The starting design was a helical minibinder of 68 residues, set against a DinB-like domain-containing protein from Chloroflexota.

Target sequence: MILVVAEAKEQFMSIPVEGQKDQLINNLERVRNDLIDAATSLSSDKRDEVFLGVWNVQHLIAHLIGWDHTNIRAAKDVLADQLPQFYAHHDRDWRTYNAELVAKYLQDNWDGLLSAAADSHHQLMAFLREIPAEEFDRDRGIRFRGWKVTIARLLQAEAEDEATHAKQVTDFRQRIEGQVQHRDGPVG

Starting design: GLAITRAWLETNDDDSPAGDALADYFGPHSRVFLNYVRRNSKTRPLREVVREFLADRMDPEETERFLA

A model of the two together, with the target as the first chain:
């Protein structure tokens, strides 16, 4: 009997769902670390300076805490075959929703704020790790204005937002440093 | 949809009226959409880029409504 060279012709190895879950979780950790690193690279006297609409970096961190909790609840809603509750925000004013989250989690103590953000991030990651990988992008028929709503797609949106915010903080820091540092040439 | 997306892309200003309209329409998903379109429409027709993005994220009927 001749060994069939094409034994795996119809045996595709799709990317394992555990690998897809791991990639998503790892990406969330990476973008969060990048954002926190960018935020902690600001000098302390720049923490109160508004650079993002009406937000300073403290508002931005409070916003992260709020969305960690929002995403935990949203993932639970998806697992229960429900549209996440935050989509039912009455006026669909996302600025108002975000402002309420900021007001809830903002605090004056910088180290406390960073600790709270680390804690909420840990809670989200621990929760996500408990969810079976096959549930992350399962199409349960949940739609927001035609958009497929899955746990994976909500978290992809979160990761994109945090990556954007890391860039915004970094750009702000560079603008401030560019305004102060014009000389690096030799002494006289 | 497509006309508003083109207006937003031409201003390249997320806070423009077109940017605000897209943010309201897509809600929490607007950042993913705007960044994808910005990255991919430099050398490709806008309709093709938007259809490509929505194809895996929206039901086909809703996609064609947005593109209309």
């Amino acid at each position: 009997m001749i060994l069939v060279v094409a034994e795996a012709k119809e045996q595709f190895m799709s990317i394992p769902v555990e690998g897809q879950k791991d990639q998503l979780i790892n990406n969330l950790e990476r973008v969060r670390n990048d954002l926190i690193d960018a935020a902690t690279s600001l000098s302390s006297d720049k923490r109160d300076e508004v650079f993002l609409g009406v937000w300073n970096v403290q508002h931005l961190i409070a916003h992260l805490i709020g969305w960690d909790h929002t995403n935990i609840r949203a993932a639970k809603d998806v697992l229960a075959d429900q549209l996440p509750q935050f989509y039912a925000h009455h006026d669909r004013d996302w600025r108002t929703y975000n402002a309420e989250l900021v007001a809830k989690y903002l605090q004056d103590n910088w180290d406390g704020l960073l600790s709270a953000a680390a804690d909420s991030h840990h809670q989200l990651m621990a929760f996500l790790r408990e969810i079976p990988a096959e549930e992350f992008d399962r199409d349960r028929g949940i739609r927001f204005r035609g958009w497929k709503v899955t746990i994976a797609r909500l978290l992809q949106a979160e990761a994109e937002d945090e990556a954007t915010h890391a860039k915004q903080v970094t750009d702000f820091r560079q603008r401030i440093e560019g305004q102060v540092q014009h000389r690096d040439g030799p002494v006289g | 949809g497509l006309a508003i997306t083109r207006a937003w892309l031409e201003t390249n200003d997320d806070d423009s009226p077109a940017g605000d309209a897209l943010a309201d329409y897509f809600g929490p998903h607007s950042r993913v959409f705007l960044n994808y379109v910005r990255r991919n429409s430099k050398t490709r027709p806008l309709r093709e880029v938007v259809r490509e993005f929505l194809a895996d994220r929206m039901d086909p009927e809703e996609t064609e409504r947005f593109l209309a």

The binder's second, third and fourth helices gathered around Trp147, on a target loop. Binder Pro28 rested against the target's aromatic Phe86, Tyr87 and Trp94, while binder Arg31, Asn35 and Arg39 faced a target helix bearing Glu160, Asp161 and Thr164. All structures and outcomes described here were computed, and none was measured experimentally.

The first mutant was G1M/A23H/F26L. Binder Gly1 had no lasting contact, Ala23 grazed target Trp94, and Phe26 lay against target Trp147. It came out ahead in the prediction and became the incumbent, the design on which further replacements were made. The new residues kept much the same contacts, and binder Tyr25 now leaned on target Arg145. Leucine may have fitted better beside the tryptophan, but no single replacement could be credited.

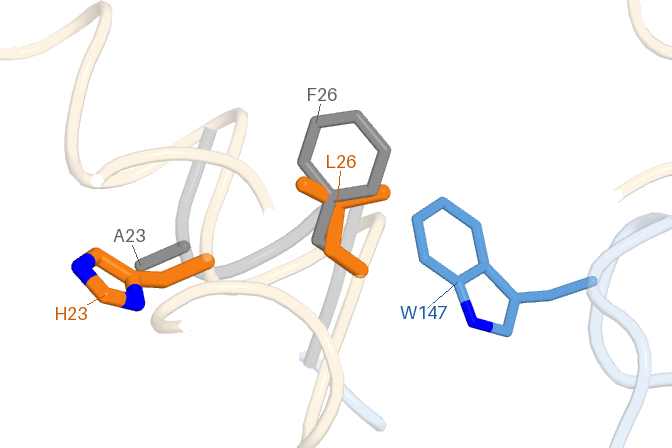
F26L and A23H with target Trp147, showing old side chains in gray, new ones in orange and target residues in blue. Throughout, dashed lines are the polar contacts of just the one model drawn; only those that persist from model to model count as bonds in the text.

R57N changed a fourth-helix arginine that touched target Trp147, shared a backbone hydrogen bond with target Lys148 and sat near target Arg153. The mutant was expected to be a stronger binder and was carried forward. Asn57 preserved the packing and backbone bond and added a hydrogen bond to that target arginine. Exchanging repulsion between positive charges for a polar contact probably explained the gain.

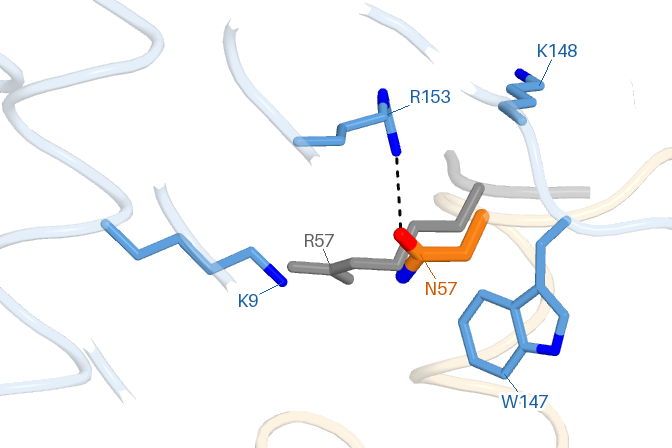
R57N with target Trp147, Lys148 and Arg153.

In the loop after the binder's fourth helix, M58Q replaced a methionine resting on target Gly146 and Trp147. This mutant came out far behind in the prediction and was dropped. Glutamine reached the same partners, suggesting that its polar amide was a poor substitute for a nonpolar side chain there.

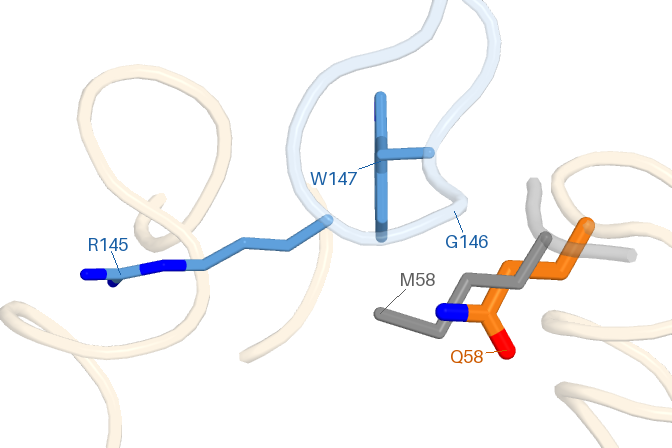
M58Q beside target Arg145, Gly146 and Trp147.

D20W/N35Q altered binder Asp20, salt-bridged to target Arg95, and binder Asn35, hydrogen-bonded to target Glu160 and Thr164. A weaker binder was expected, so the incumbent stayed. Both new side chains touched the target without making those polar bonds, and binder Arg39 lost its salt bridge to target Glu160. Packing apparently did not repay these losses, though the two replacements were not separated.

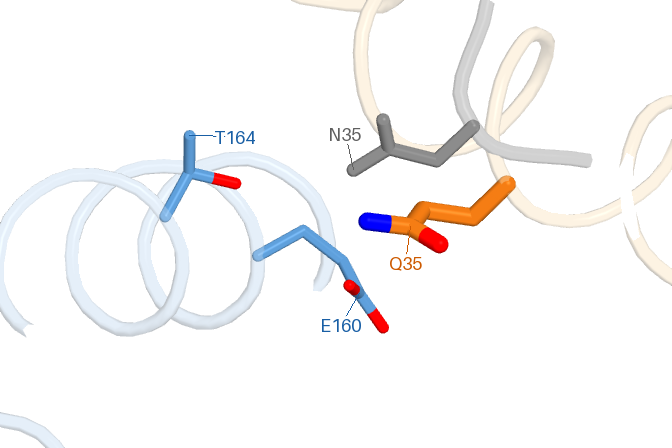
N35Q with target Glu160 and Thr164.

D24E/Y25V changed second-helix neighbours that both made backbone hydrogen bonds to target Arg145. Asp24 also bonded to target Trp94, and Tyr25 lay along the arginine. The pair came out behind in the prediction and was set aside. Binder Glu24 kept the arginine bond and met target Arg92 but lost the tryptophan bond, while Val25 only brushed the arginine. Either replacement could have loosened this edge of the interface.

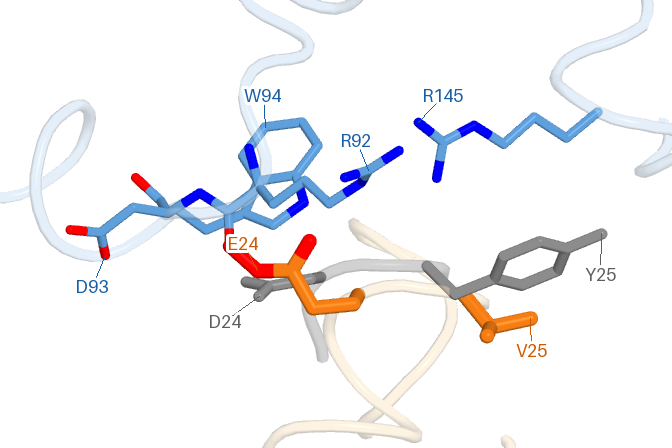
D24E/Y25V with target Arg92, Trp94 and Arg145.

D20E/D24E/M58N revisited the binder residues that met, respectively, target Arg95, target Trp94 and Arg145, and target Gly146 and Trp147. It was expected to be a weaker binder and was not kept. Binder Glu20 retained the salt bridge and His23 settled against target Trp94, but Glu24 traded its backbone bonds for contact with target Arg92, and Asn58 no longer reached target Trp147. Those losses plausibly outweighed the added packing.

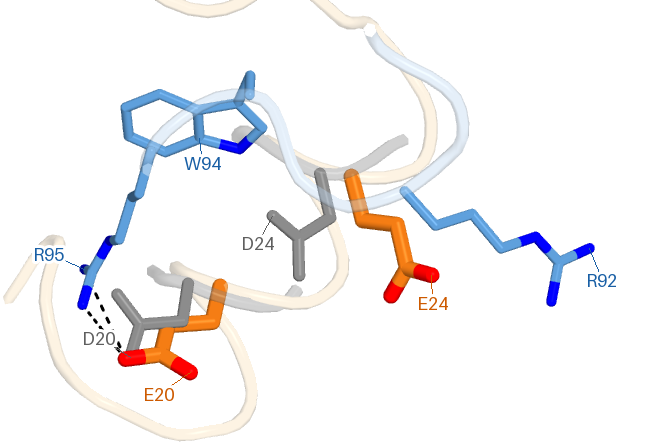
D24E and D20E with target Arg92, Trp94 and Arg95.

Next came R39K/L54Y, at an arginine paired with target Glu160 and a leucine touching target Trp147. In the prediction it fell behind the incumbent, which remained. Binder Lys39 made no stable contact, while Tyr54 stayed against the tryptophan. Elsewhere, binder Val32 gained contact with target Gln156, and binder Tyr25 lost its packing against target Arg145. The missing salt bridge was a likely cost, although the bulkier tyrosine may have contributed.

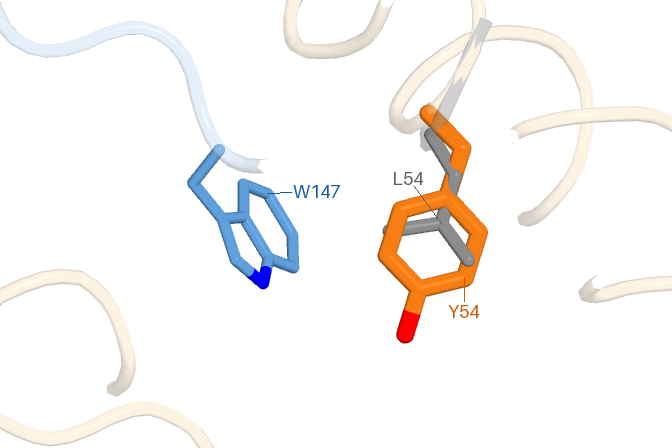
L54Y beside target Trp147.

N57L replaced the asparagine that contacted target Trp147 and Lys148 and hydrogen-bonded to target Arg153. The mutant was expected to be a much weaker binder and was discarded. Leucine touched the same residues and kept the backbone bond, but its side chain could not hydrogen-bond to the arginine. Given that arginine had also fared worse here, the position seemed to favor a neutral hydrogen-bond acceptor.

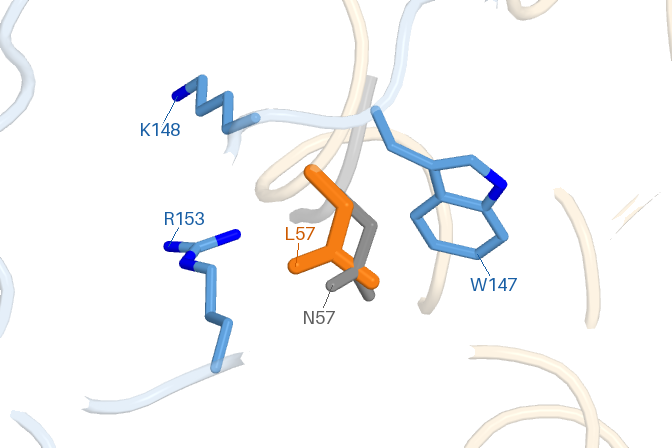
N57L with target Trp147, Lys148 and Arg153.

N35D put a carboxylate in place of the third-helix amide bonded to target Glu160 and Thr164. It came out behind in the prediction and was dropped. Both hydrogen bonds disappeared, as did the salt bridge from binder Arg39. Since the side chain hardly changed shape, repulsion from the target glutamate and the loss of a hydrogen-bond donor were the likely causes.

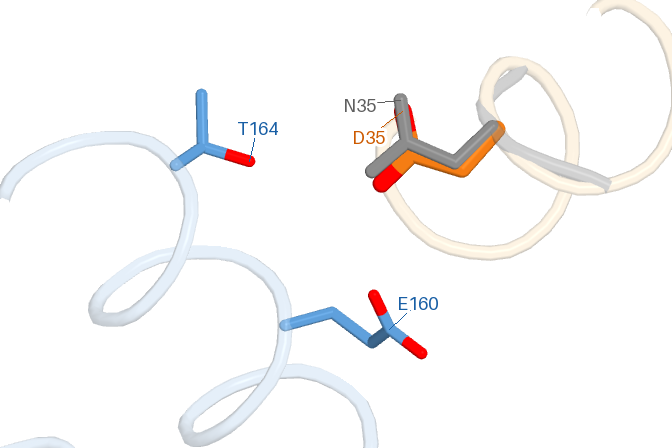
N35D with target Glu160 and Thr164.

F33L/E62A changed a third-helix phenylalanine against target Trp147 and a fifth-helix glutamate against target Gly146. The prediction put this mutant ahead, and it became the incumbent. Binder Leu33 had no persistent target contact, while Ala62 stayed by the glycine. Binder Asp59 gained a backbone hydrogen bond to that glycine, and binder His29 took over from Pro28 in packing against target Tyr87. Smaller side chains may have let the binder settle onto the target loop, but their separate effects were unknown.

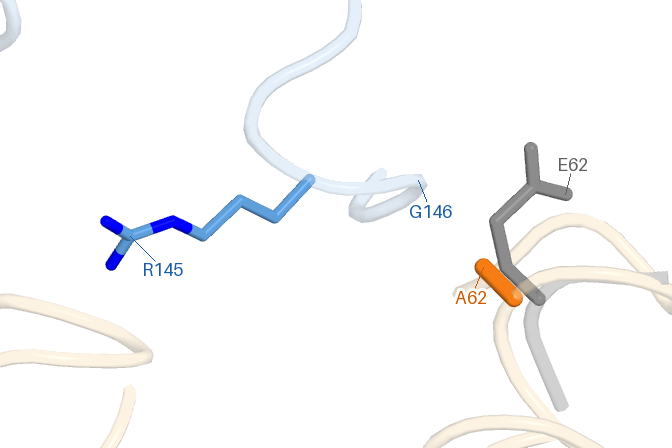
E62A with target Arg145 and Gly146.

L26E/H29F/L54H involved three neighbours of target Trp147. Binder Leu26 lay against it and Leu54 skimmed it, while His29 hydrogen-bonded to it and to target Tyr87, also touching target Leu154. The mutant came out far behind in the prediction and was not retained. Binder Phe29 lay against target Trp147, Val149, Arg153 and Leu154 but lost the histidine's hydrogen bonds. Binder Glu26 bonded to the tryptophan, and His54 rested against it. Losing the histidine's bonds or placing a charge in a nonpolar spot could each have been costly.

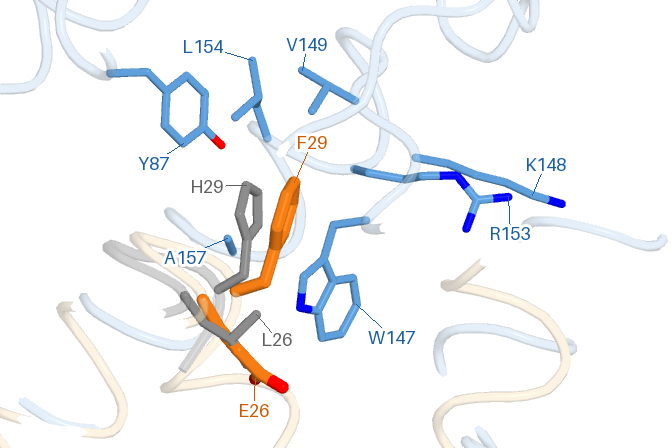
H29F and L26E with target residues including Tyr87, Trp147, Val149, Arg153 and Leu154.

M58F introduced an aromatic ring where methionine met target Gly146 and Trp147. It was expected to be a weaker binder, and methionine stayed. Phenylalanine kept both contacts, and binder Asp56 even gained a salt bridge to target Arg153, so the contacts did not explain the result. Perhaps the site needed flexibility as well as nonpolar character.

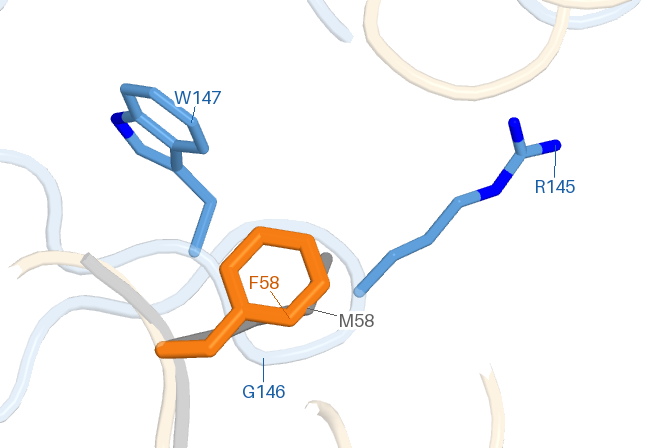
M58F beside target Arg145, Gly146 and Trp147.

R31Q/N57R replaced binder Arg31, which was salt-bridged to target Asp161 and touched target Glu160 and Thr164, along with the asparagine bonded to target Arg153. The mutant came out behind in the prediction, leaving the incumbent in place. Binder Gln31 made only glancing contacts, and the restored Arg57 lacked the asparagine's side-chain hydrogen bond. Either loss might have been responsible.

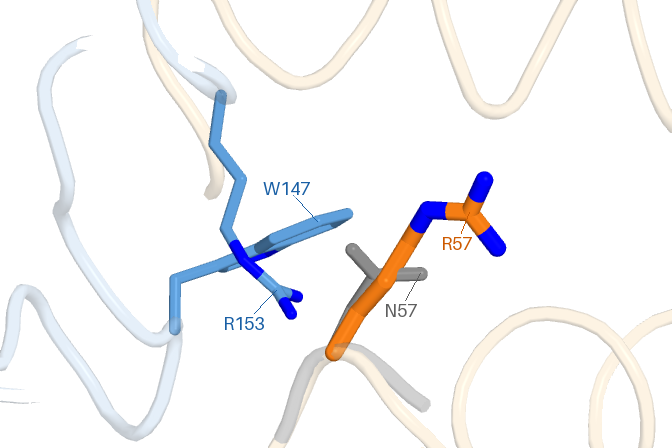
N57R with target Trp147 and Arg153.

R31Q was then made alone, at the same partner of target Asp161. It came out about level in the prediction and was not adopted. The salt bridge was again absent, while binder Pro28 gained contact with target Trp67. That bridge thus appeared dispensable, pointing to N57R as the liability in the preceding mutant.

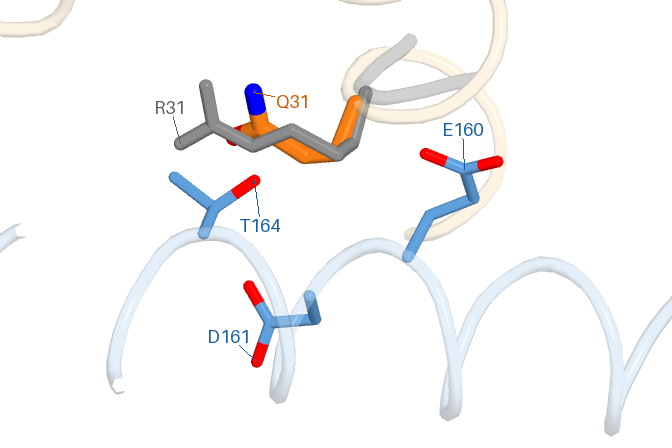
R31Q with target Glu160, Asp161 and Thr164.

W8F/A68Q changed a first-helix tryptophan and the binder's terminal alanine, neither in regular contact with the target. It was expected to bind about as well as the incumbent, which was kept. The new residues also stayed clear of the target, which probably explained the lack of effect.

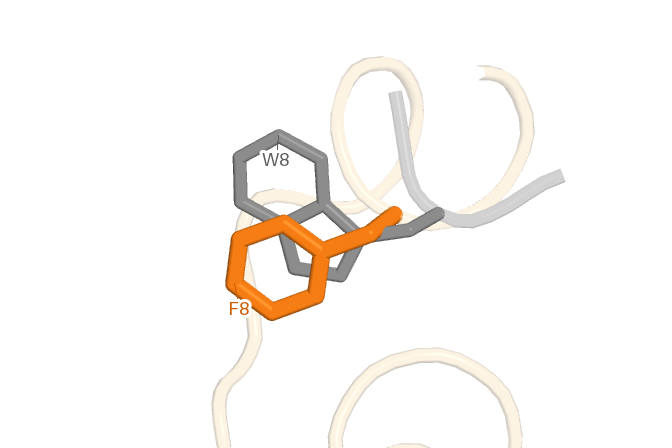
W8F, with no target residue near enough to be drawn.

L26M/P28L altered the leucine against target Trp147 and the proline against target Phe86 and Trp94. A much weaker binder was expected, and the mutant was set aside. Binder Met26 kept its contact, while Leu28 met target Trp67, Phe86 and Ala157. Binder Asp56 gained a salt bridge to target Arg153, but binder Tyr25 and Asp59 lost their backbone bonds to the target loop. Removing the compact, rigid proline may have shifted the binder, though methionine could have shared the blame.

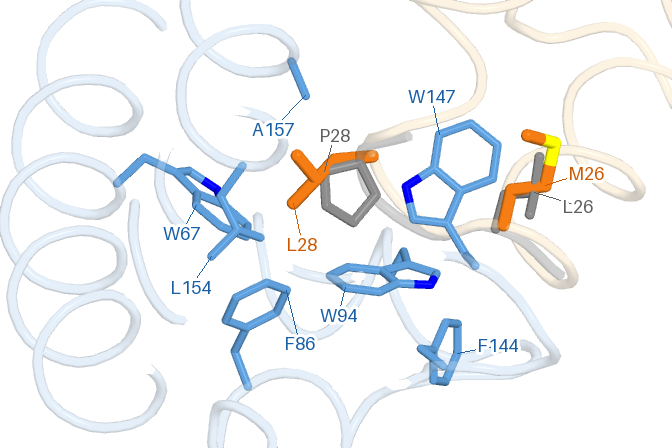
P28L and L26M with target residues including Trp67, Phe86, Trp94, Trp147 and Ala157.

F53L replaced a fourth-helix phenylalanine lying against target Trp147. The mutant came out far ahead in the prediction and became the incumbent. Binder Leu53 scarcely reached the tryptophan, but binder Val32 now met it, and binder Asn35 gained a hydrogen bond to the backbone of target Glu160. The backbone bond between binder Asp59 and target Gly146 was lost. Reduced crowding may have let the third helix seat better, although the contacts alone did not explain so large a gain.

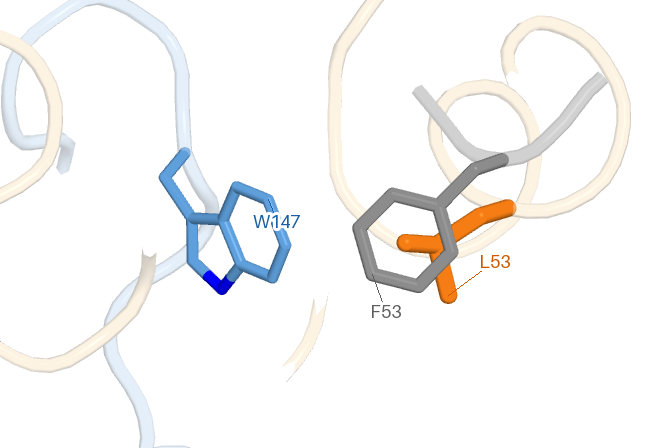
F53L beside target Trp147.

The best design overall carried G1M/A23H/F26L/F33L/F53L/R57N/E62A. It was expected to be a much stronger binder than the start, and its interface was predicted with confidence.

Final design: MLAITRAWLETNDDDSPAGDALHDYLGPHSRVLLNYVRRNSKTRPLREVVRELLADNMDPEATERFLA

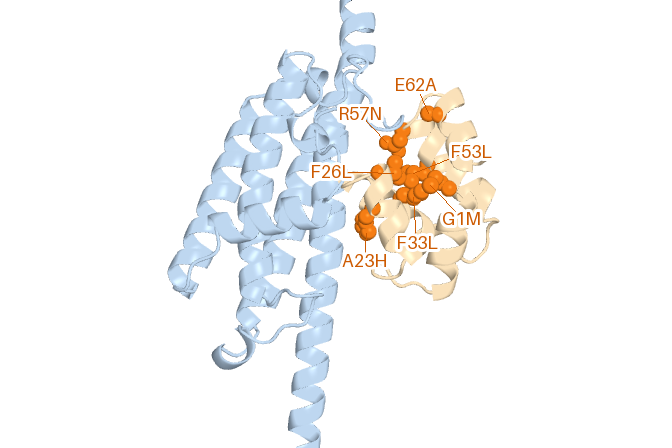
The final complex, with the target in pale blue, the binder in pale orange and side chains that differ from the start as orange spheres.

The predictions favored a binder that surrounded target Trp147 without crowding it: leucine in place of phenylalanine at binder position 53, and possibly at 26 and 33, which changed only alongside other positions. They also favored flexible, nonpolar methionine at binder position 58, asparagine at 57 facing target Arg153, and asparagine at 35 facing target Glu160 and Thr164. Less direct evidence, from combined replacements, supported keeping the binder's compact Pro28, hydrogen-bonding Asp24, Tyr25 and His29, and salt-bridging Asp20 and Arg39, whereas Arg31 tolerated glutamine. The choices to avoid in the binder were a polar or aromatic side chain at 58, a positive or purely nonpolar one at 57, and a negative charge at 35.